Mutating a nanobody against an FLZ-type domain-containing protein

The target, an FLZ-type domain-containing protein from metagenomes (possibly just one domain of it): MDIPMTKTTEIPVHCWHCGEQFYIEIANVTAGKLFCSDKCREDNLKDEIKIEKERREKEYSNEKTNHPN

The starting nanobody, numbered sequentially along the chain like the target: EVQLLESGGGLVQPGGSLRLSCAASGRTDSILRDGWFRQAPGKGREFVATIKVVGGNTYYGDSVKGRFTISRDNSKNTAYLQMNSLRAEDTAVYYCAAIDEYRYRFPRSEYYNYWGQGTQVTVSS

Structure prediction before any mutation:
Amino acid sequence: MDIPMTKTTEIPVHCWHCGEQFYIEIANVTAGKLFCSDKCREDNLKDEIKIEKERREKEYSNEKTNHPN
Amino acid sequence: EVQLLESGGGLVQPGGSLRLSCAASGRTDSILRDGWFRQAPGKGREFVATIKVVGGNTYYGDSVKGRFTISRDNSKNTAYLQMNSLRAEDTAVYYCAAIDEYRYRFPRSEYYNYWGQGTQVTVSS
């Protein structure tokens, strides 16, 4: 734990969105999703928002059909 | 817990096609990514293809790019591997796998939490 150059060492990882390999400084690796570009990050977020919106709309429709006053 | 069940393996001639299926059951909502791997006799497990559940983005190993297509039917929780222009070197046991956590090394088999039993694909005259 006493080698400061490890903070500048890059490692190969894969973009969660497009799958392509890219290099990132090891200090920037997180437990979450990694993206090779802001575009991939934004596109993944758009996909996640779209799926969540569709899920909520489906749940709302099911609730109305389950309350047949 | 997720259970994966593969089907569609068999014997096929060079240049032929075959379609593999991987049906998931159990806590399928937890699946973030499906993958296909293969293992030929005496060799290590090779990454073939992966598909992201949200958005459907795909990524392929170099040896199959352009010949194989991974897809997913989210309503059936089933992943598919369409294999075209098959060659003798494609002979292997094919495994489907799934990830339920975010991983930045998802072409590596050790990061997949769930595995099918394997299905044999044999490409021979």

All structures and outcomes here are computed, not measured, and each effect comes from comparing predicted interfaces.

Q: The first trial makes Tyr104Lys and Pro107Tyr in the binder's CDR3. How does it fare?

A: It comes out far behind the starting design in the prediction. Tyr104 lies against the target's Val13, Val29 and Leu34 and forms a backbone-to-backbone hydrogen bond with its His14, which Pro107 also touches. The variant cannot be placed reliably on the target. Lysine probably suits that hydrophobic patch poorly, but the two mutations cannot be judged separately.

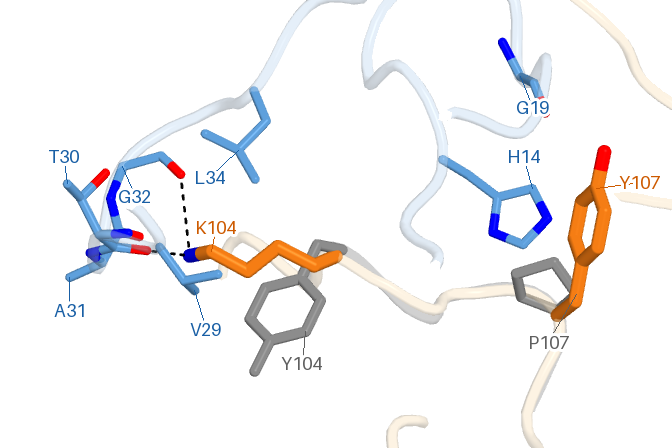
Tyr104Lys and Pro107Tyr near the target's His14, Val29 and Leu34, with old side chains gray, new ones orange and target residues blue. Here and below, any dashes link polar atoms that lie close in one sampled model; only those that persist from model to model count as bonds in the text.

Q: What does Tyr59Pro do in CDR2?

A: The prediction puts it far behind, so the starting design stays. Tyr59 covers the target's His14, Gly19 and Glu20, whereas the proline variant has no dependable binding position. Proline removes a broad aromatic surface and a backbone NH, so it may both cost contact and distort the binder's strand.

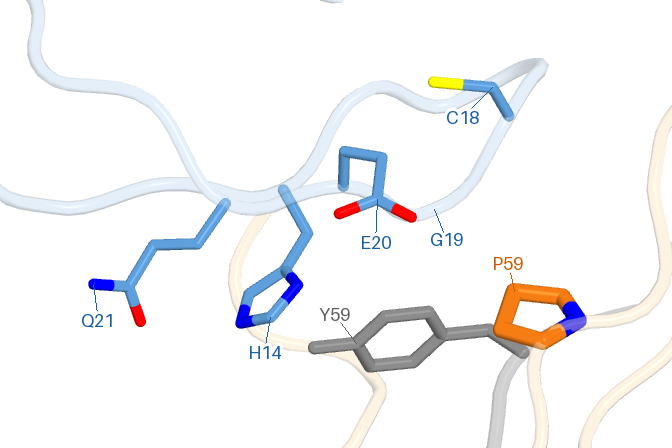
Tyr59Pro with the target's His14, Gly19 and Glu20.

Q: How does Val54Ala, also in CDR2, compare?

A: It comes out ahead in the prediction and becomes the best design so far. Like valine, alanine rests against Asp47 and Glu48 on the target's helix. Elsewhere, the binder's Asp29 now meets the target's Arg55, forming a salt bridge and a hydrogen bond from its own backbone. The smaller side chain may let the binder settle more comfortably against the helix.

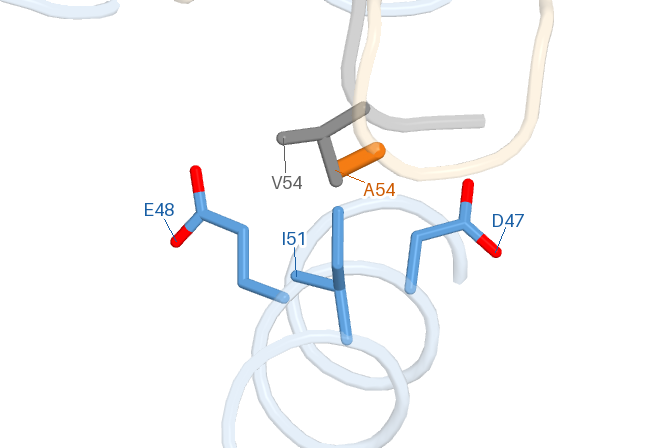
Val54Ala with the target's Asp47, Glu48 and Ile51.

Q: With Ala54 carried forward, what follows from Lys52Ile in CDR2?

A: The variant falls far behind in the prediction. Lys52 runs along the target's Trp16 and His17, hydrogen-bonds to its Asn44 and forms a salt bridge with its Asp47. With isoleucine, no trustworthy arrangement of the complex emerges. A short, branched hydrocarbon can make neither polar interaction, which probably accounts for the loss.

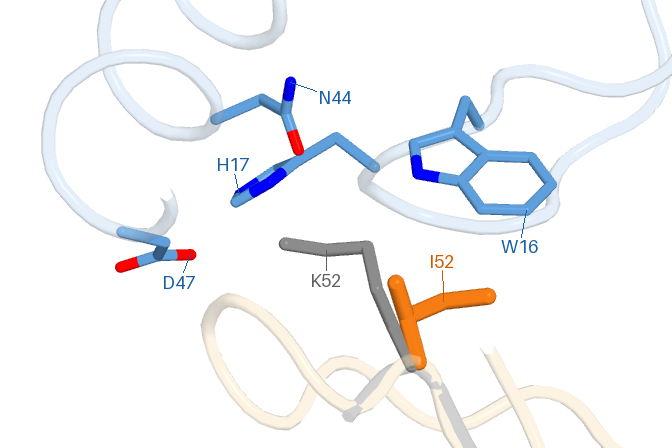
Lys52Ile laid onto the earlier design's pose, with the target's Trp16, His17, Asn44 and Asp47.

Q: What is the effect of Leu32Lys in CDR1?

A: It comes out about level in the prediction and is not kept. Both side chains touch the target's Trp16, lysine presumably through the hydrocarbon part of its chain. The binder's Ala54 gains contact with the target's Ile51, while its Asn57 loses a hydrogen bond to the target's His17.

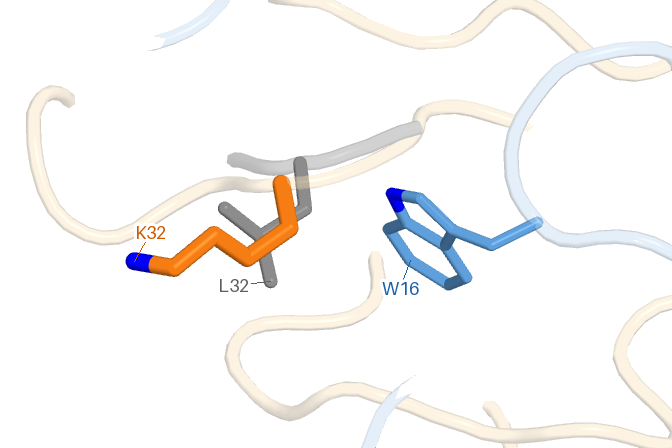
Leu32Lys with the target's Trp16.

Q: And Arg33Ala, at the next position in CDR1?

A: This trial ends far behind in the prediction. Arg33 lies against the target's Trp16 and hydrogen-bonds to its backbone, while alanine hardly reaches it. The binder also loses Lys52's salt bridge to the target's Asp47 and Tyr59's contact with the target's Glu20, and Asn57's hydrogen bond shifts to the backbone of the target's His17. Arginine therefore seems to anchor the binder and help keep CDR2 in place.

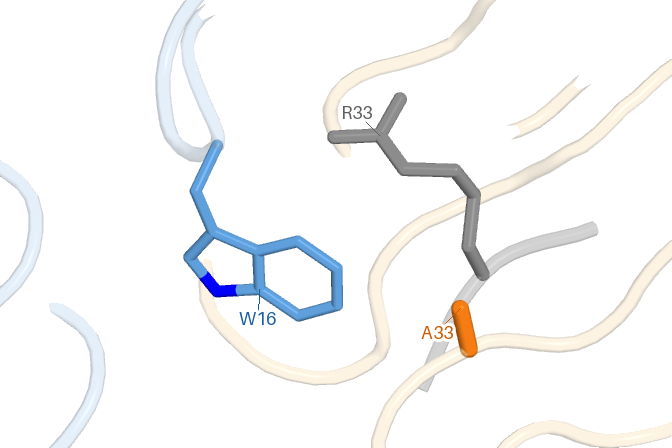
Arg33Ala with the target's Trp16.

Q: How do Phe106Lys and Pro107Tyr fare together in CDR3?

A: The pair comes out behind in the prediction. Phe106 spreads over the target's His14, Cys15, Trp16 and Gly19, but lysine only grazes that stretch and misses Trp16. Tyr107 touches the target's His14 as proline does, yet the backbone hydrogen bond between His14 and the binder's Tyr104 disappears. Losing the flat phenyl ring is a plausible cause, though Tyr107 may contribute.

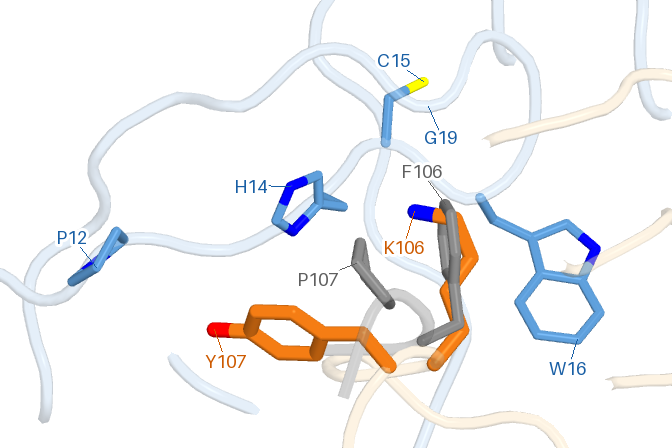
Phe106Lys and Pro107Tyr with the target's His14, Cys15, Trp16 and Gly19.

Q: What does Thr58Val do in CDR2?

A: The prediction is essentially unchanged, and threonine stays. Either residue only brushes the target's Cys18. The two are similar in shape, and threonine's hydroxyl appears to add little to the interface.

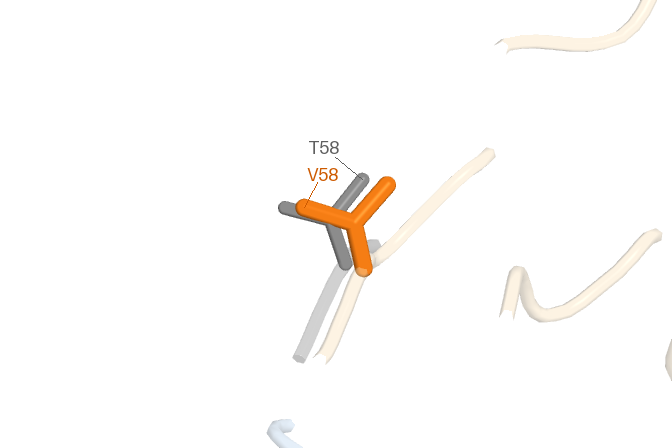
Thr58Val, with no target residue close enough to be drawn.

Q: What comes of Arg33Ile in CDR1 combined with Arg105Tyr in CDR3?

A: In the prediction, the variant lands far behind. Ile33 still touches the target's Trp16 but cannot make arginine's hydrogen bond to its backbone. Tyr105 trades a hydrogen bond to the backbone of the target's Pro12 for contact with Pro12 and Val13. The binder's Lys52 and Asn57 gain hydrogen bonds to the target's backbone, but its Lys52, Tyr102 and Phe106 lose their links to the target's Asp47, Glu48 and Cys15, respectively. Given the alanine result, position 33 is the likelier cause, although this trial does not isolate it.

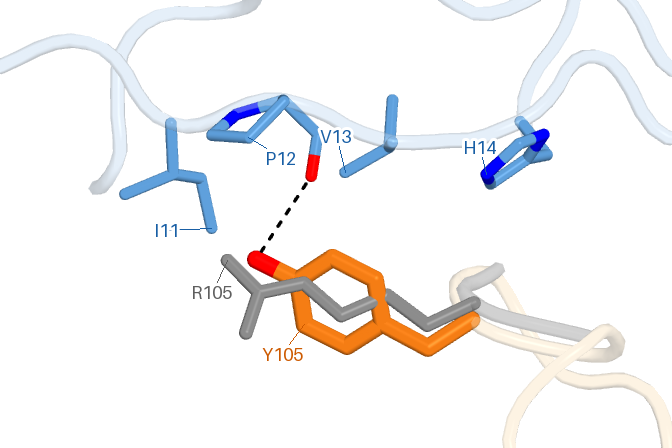
Arg105Tyr with the target's Ile11, Pro12, Val13 and His14.

Q: How does Gly55Tyr in CDR2 turn out?

A: It comes out far behind in the prediction. Glycine scarcely meets the target's Asp47, whereas tyrosine lies along the helix at Asp47, Lys50, Ile51 and Glu54 and hydrogen-bonds to Glu54. At the target's His17, the binder's Lys52 exchanges close packing for a hydrogen bond, and its Asn57 loses one. The added contacts do not explain the outcome. The ring may displace CDR2, or the loop may need glycine's flexibility.

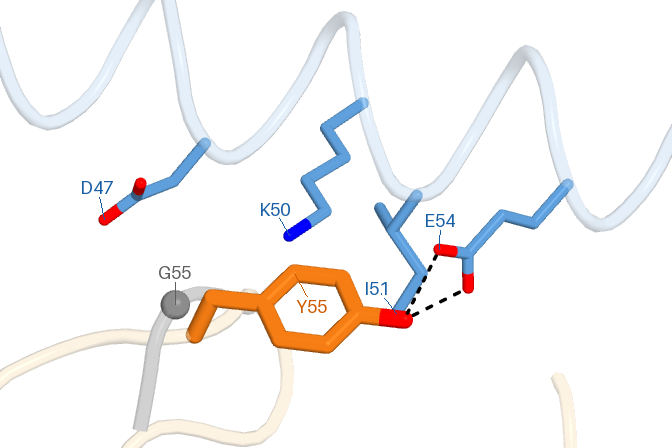
Gly55Tyr with the target's Asp47, Lys50, Ile51 and Glu54.

Q: What happens with Asn57Thr in CDR2 and Tyr102Pro in CDR3?

A: Together they come out ahead in the prediction, and both join Ala54 in the best design so far. Thr57 keeps asparagine's contact with the target's His17, with the hydrogen bond now going to that residue's backbone. Pro102 stays against the target's Gly32 and Lys33 but gives up tyrosine's contact with Trp16 and hydrogen bond to Glu48. The binder's Ala54 also reaches the target's Ile51. Threonine may fit better and proline may stiffen CDR3, but neither can be credited alone.

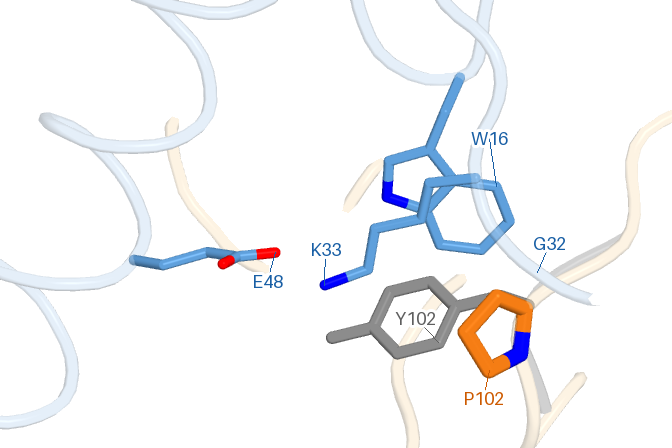
Tyr102Pro with the target's Trp16, Gly32, Lys33 and Glu48.

Q: On this design, how does Lys52Tyr perform?

A: It trails far behind in the prediction. Lysine's contacts with the target's Trp16, His17, Asn44 and Asp47 give way to a complex whose geometry is uncertain. Tyrosine can hydrogen-bond, but it is bulky and lacks the positive charge that presumably matters beside the target's Asp47.

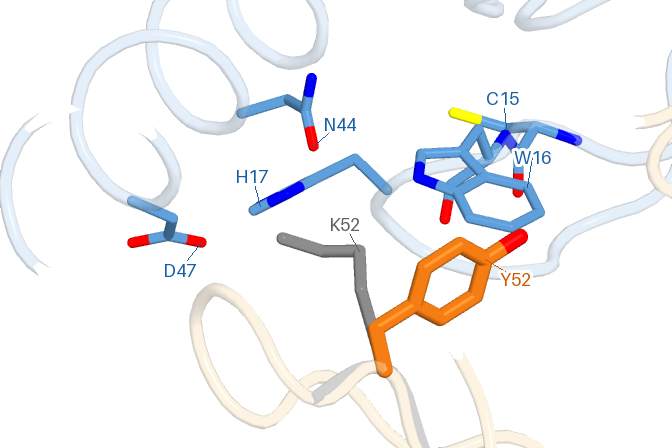
Lys52Tyr laid onto the earlier design's pose, with the target's Trp16, His17, Asn44 and Asp47.

Q: What does Asp29Trp do in CDR1?

A: It finishes about even in the prediction and is not adopted. Asp29 has a salt bridge and a hydrogen bond with the target's Arg55, while tryptophan makes no consistent contact with the target. That link thus looks dispensable, and it may not be why Val54Ala comes out ahead.

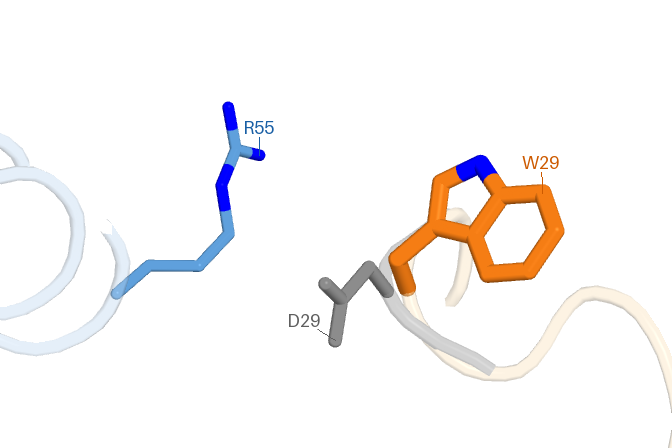
Asp29Trp with the target's Arg55.

Q: What is the result of Arg33Phe in CDR1 with Thr57Leu in CDR2?

A: The prediction places the pair far behind. Arg33 and Thr57 hydrogen-bond to the target's backbone at Trp16 and His17, respectively, and neither new side chain can do so. The variant finds no convincing position on the target. This fits the other Arg33 replacements, but the share due to Leu57 is unknown.

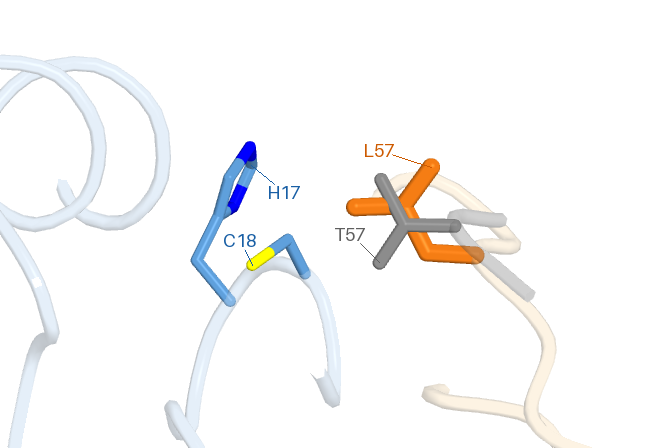
Thr57Leu with the target's His17 and Cys18.

Q: How does Arg103His in CDR3 compare?

A: It comes out ahead in the prediction and is carried forward in the best design so far. Arginine and histidine both merely skim the target's Trp16 and Gly32, so the effect is probably indirect. The binder's Pro102 now touches the target's Trp16, and its Tyr104 adds a backbone-to-backbone hydrogen bond with the target's Gly32, while its Arg105 loses the bond to the target's Pro12. Histidine may allow CDR3 to sit more snugly.

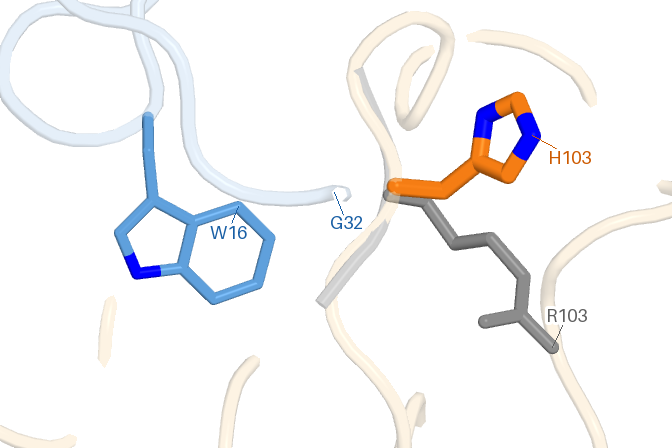
Arg103His with the target's Trp16 and Gly32.

Q: With His103 in place, what does Pro107Ile do?

A: The two designs come out roughly level in the prediction, so proline stays. Isoleucine rests against the target's His14 just as proline does. Proline's rigid ring is apparently not required here, though this does not tell us whether tyrosine alone would be tolerated.

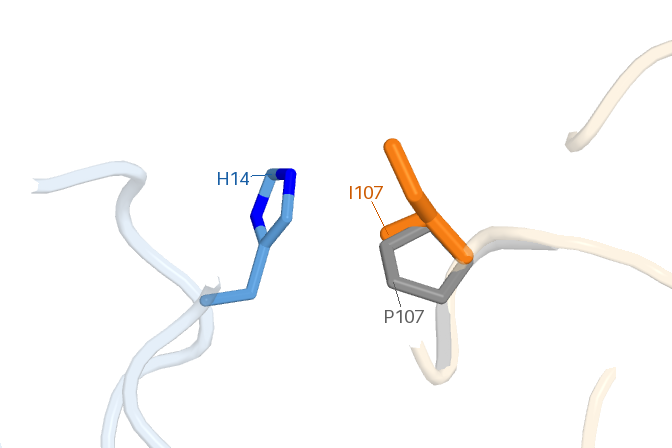
Pro107Ile with the target's His14.

Q: What about Arg105Leu in CDR3?

A: It makes no clear difference in the prediction and is set aside. Arginine now only grazes the target's Ile11 and Pro12, and leucine is similarly loose beside Pro12 and Val13. In this design, the position seems to ask little of its side chain.

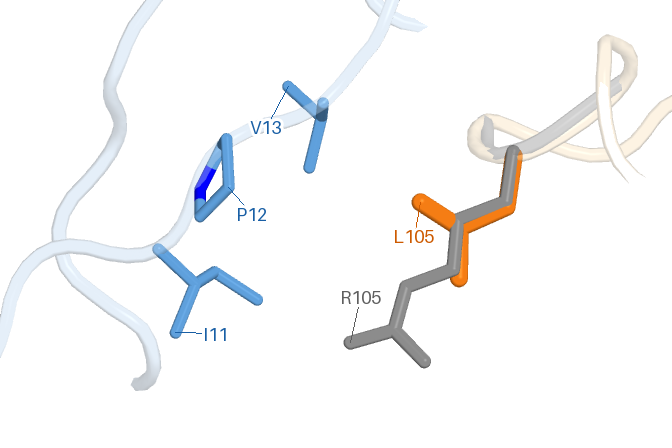
Arg105Leu with the target's Ile11, Pro12 and Val13.

Q: How does Leu32Lys fare on the design that now carries Thr57, Pro102 and His103?

A: Once more it comes out about even in the prediction, and leucine is retained. Lysine preserves the contact with the target's Trp16, although the binder's Pro102 loses touch with the target's Gly32. Both trials suggest that either side chain offers enough hydrocarbon surface for Trp16.

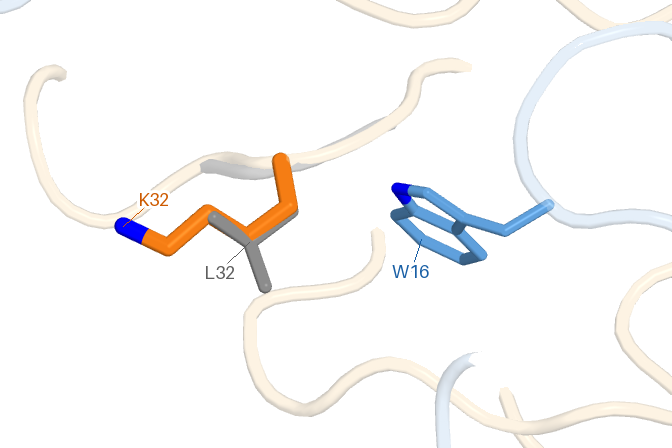
Leu32Lys with the target's Trp16.

Q: What is the outcome of Lys52Phe?

A: It comes out far behind in the prediction and is dropped. Phenylalanine cannot reproduce lysine's hydrogen bond to the target's Asn44 or salt bridge to its Asp47, and the binder's placement becomes unreliable. Isoleucine, tyrosine and phenylalanine all point to a need for a slender, positively charged side chain.

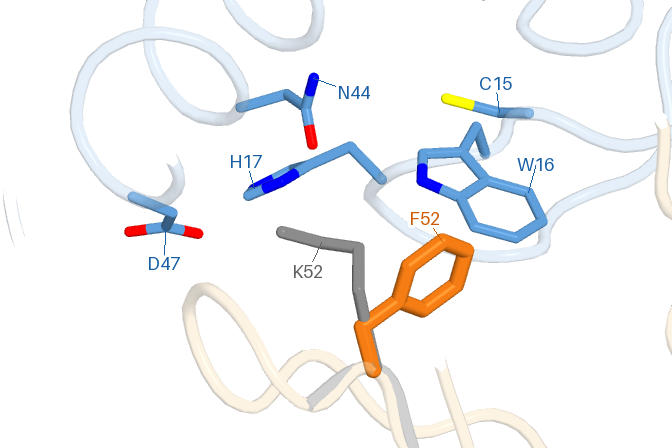
Lys52Phe laid onto the earlier design's pose, with the target's Trp16, His17, Asn44 and Asp47.

The best design overall carries Val54Ala, Asn57Thr, Tyr102Pro and Arg103His. It comes out far ahead of the starting design in the prediction, with a confidently modelled interface.

Its sequence is: EVQLLESGGGLVQPGGSLRLSCAASGRTDSILRDGWFRQAPGKGREFVATIKVAGGTTYYGDSVKGRFTISRDNSKNTAYLQMNSLRAEDTAVYYCAAIDEPHYRFPRSEYYNYWGQGTQVTVSS

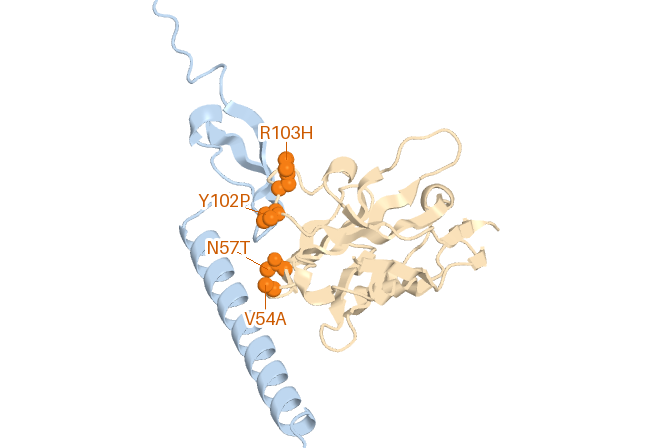
The whole final complex, with the target pale blue, the binder pale orange and the side chains that differ from the start as orange spheres.

The predictions favor a binder that surrounds the target's stretch from His14 to Glu20, especially Trp16 and His17, while also reaching the helix at Asn44 and Asp47. The clearest preferences are for long, positively charged side chains at two binder positions: Arg33 to hydrogen-bond to the Trp16 backbone, and Lys52 to engage Asn44 and Asp47. Aromatic rings at the binder's Tyr59, Tyr104 and Phe106 cover the neighboring surface, although Tyr59 is tested only against proline and the other two only in paired mutations.

Around this core, the predictions favor a small alanine at binder position 54, glycine at 55, threonine at 57 together with proline at 102, and histidine at 103. Binder positions 29, 32, 58, 105 and 107 each accept the single substitution tried, with little change. The predictions weigh against uncharged replacements for Arg33 or Lys52, proline at 59, a bulky ring at 55, and the pairs that put lysine at 104 or 106 with tyrosine at 107. Extra contact with the helix does not by itself make a design better in the prediction.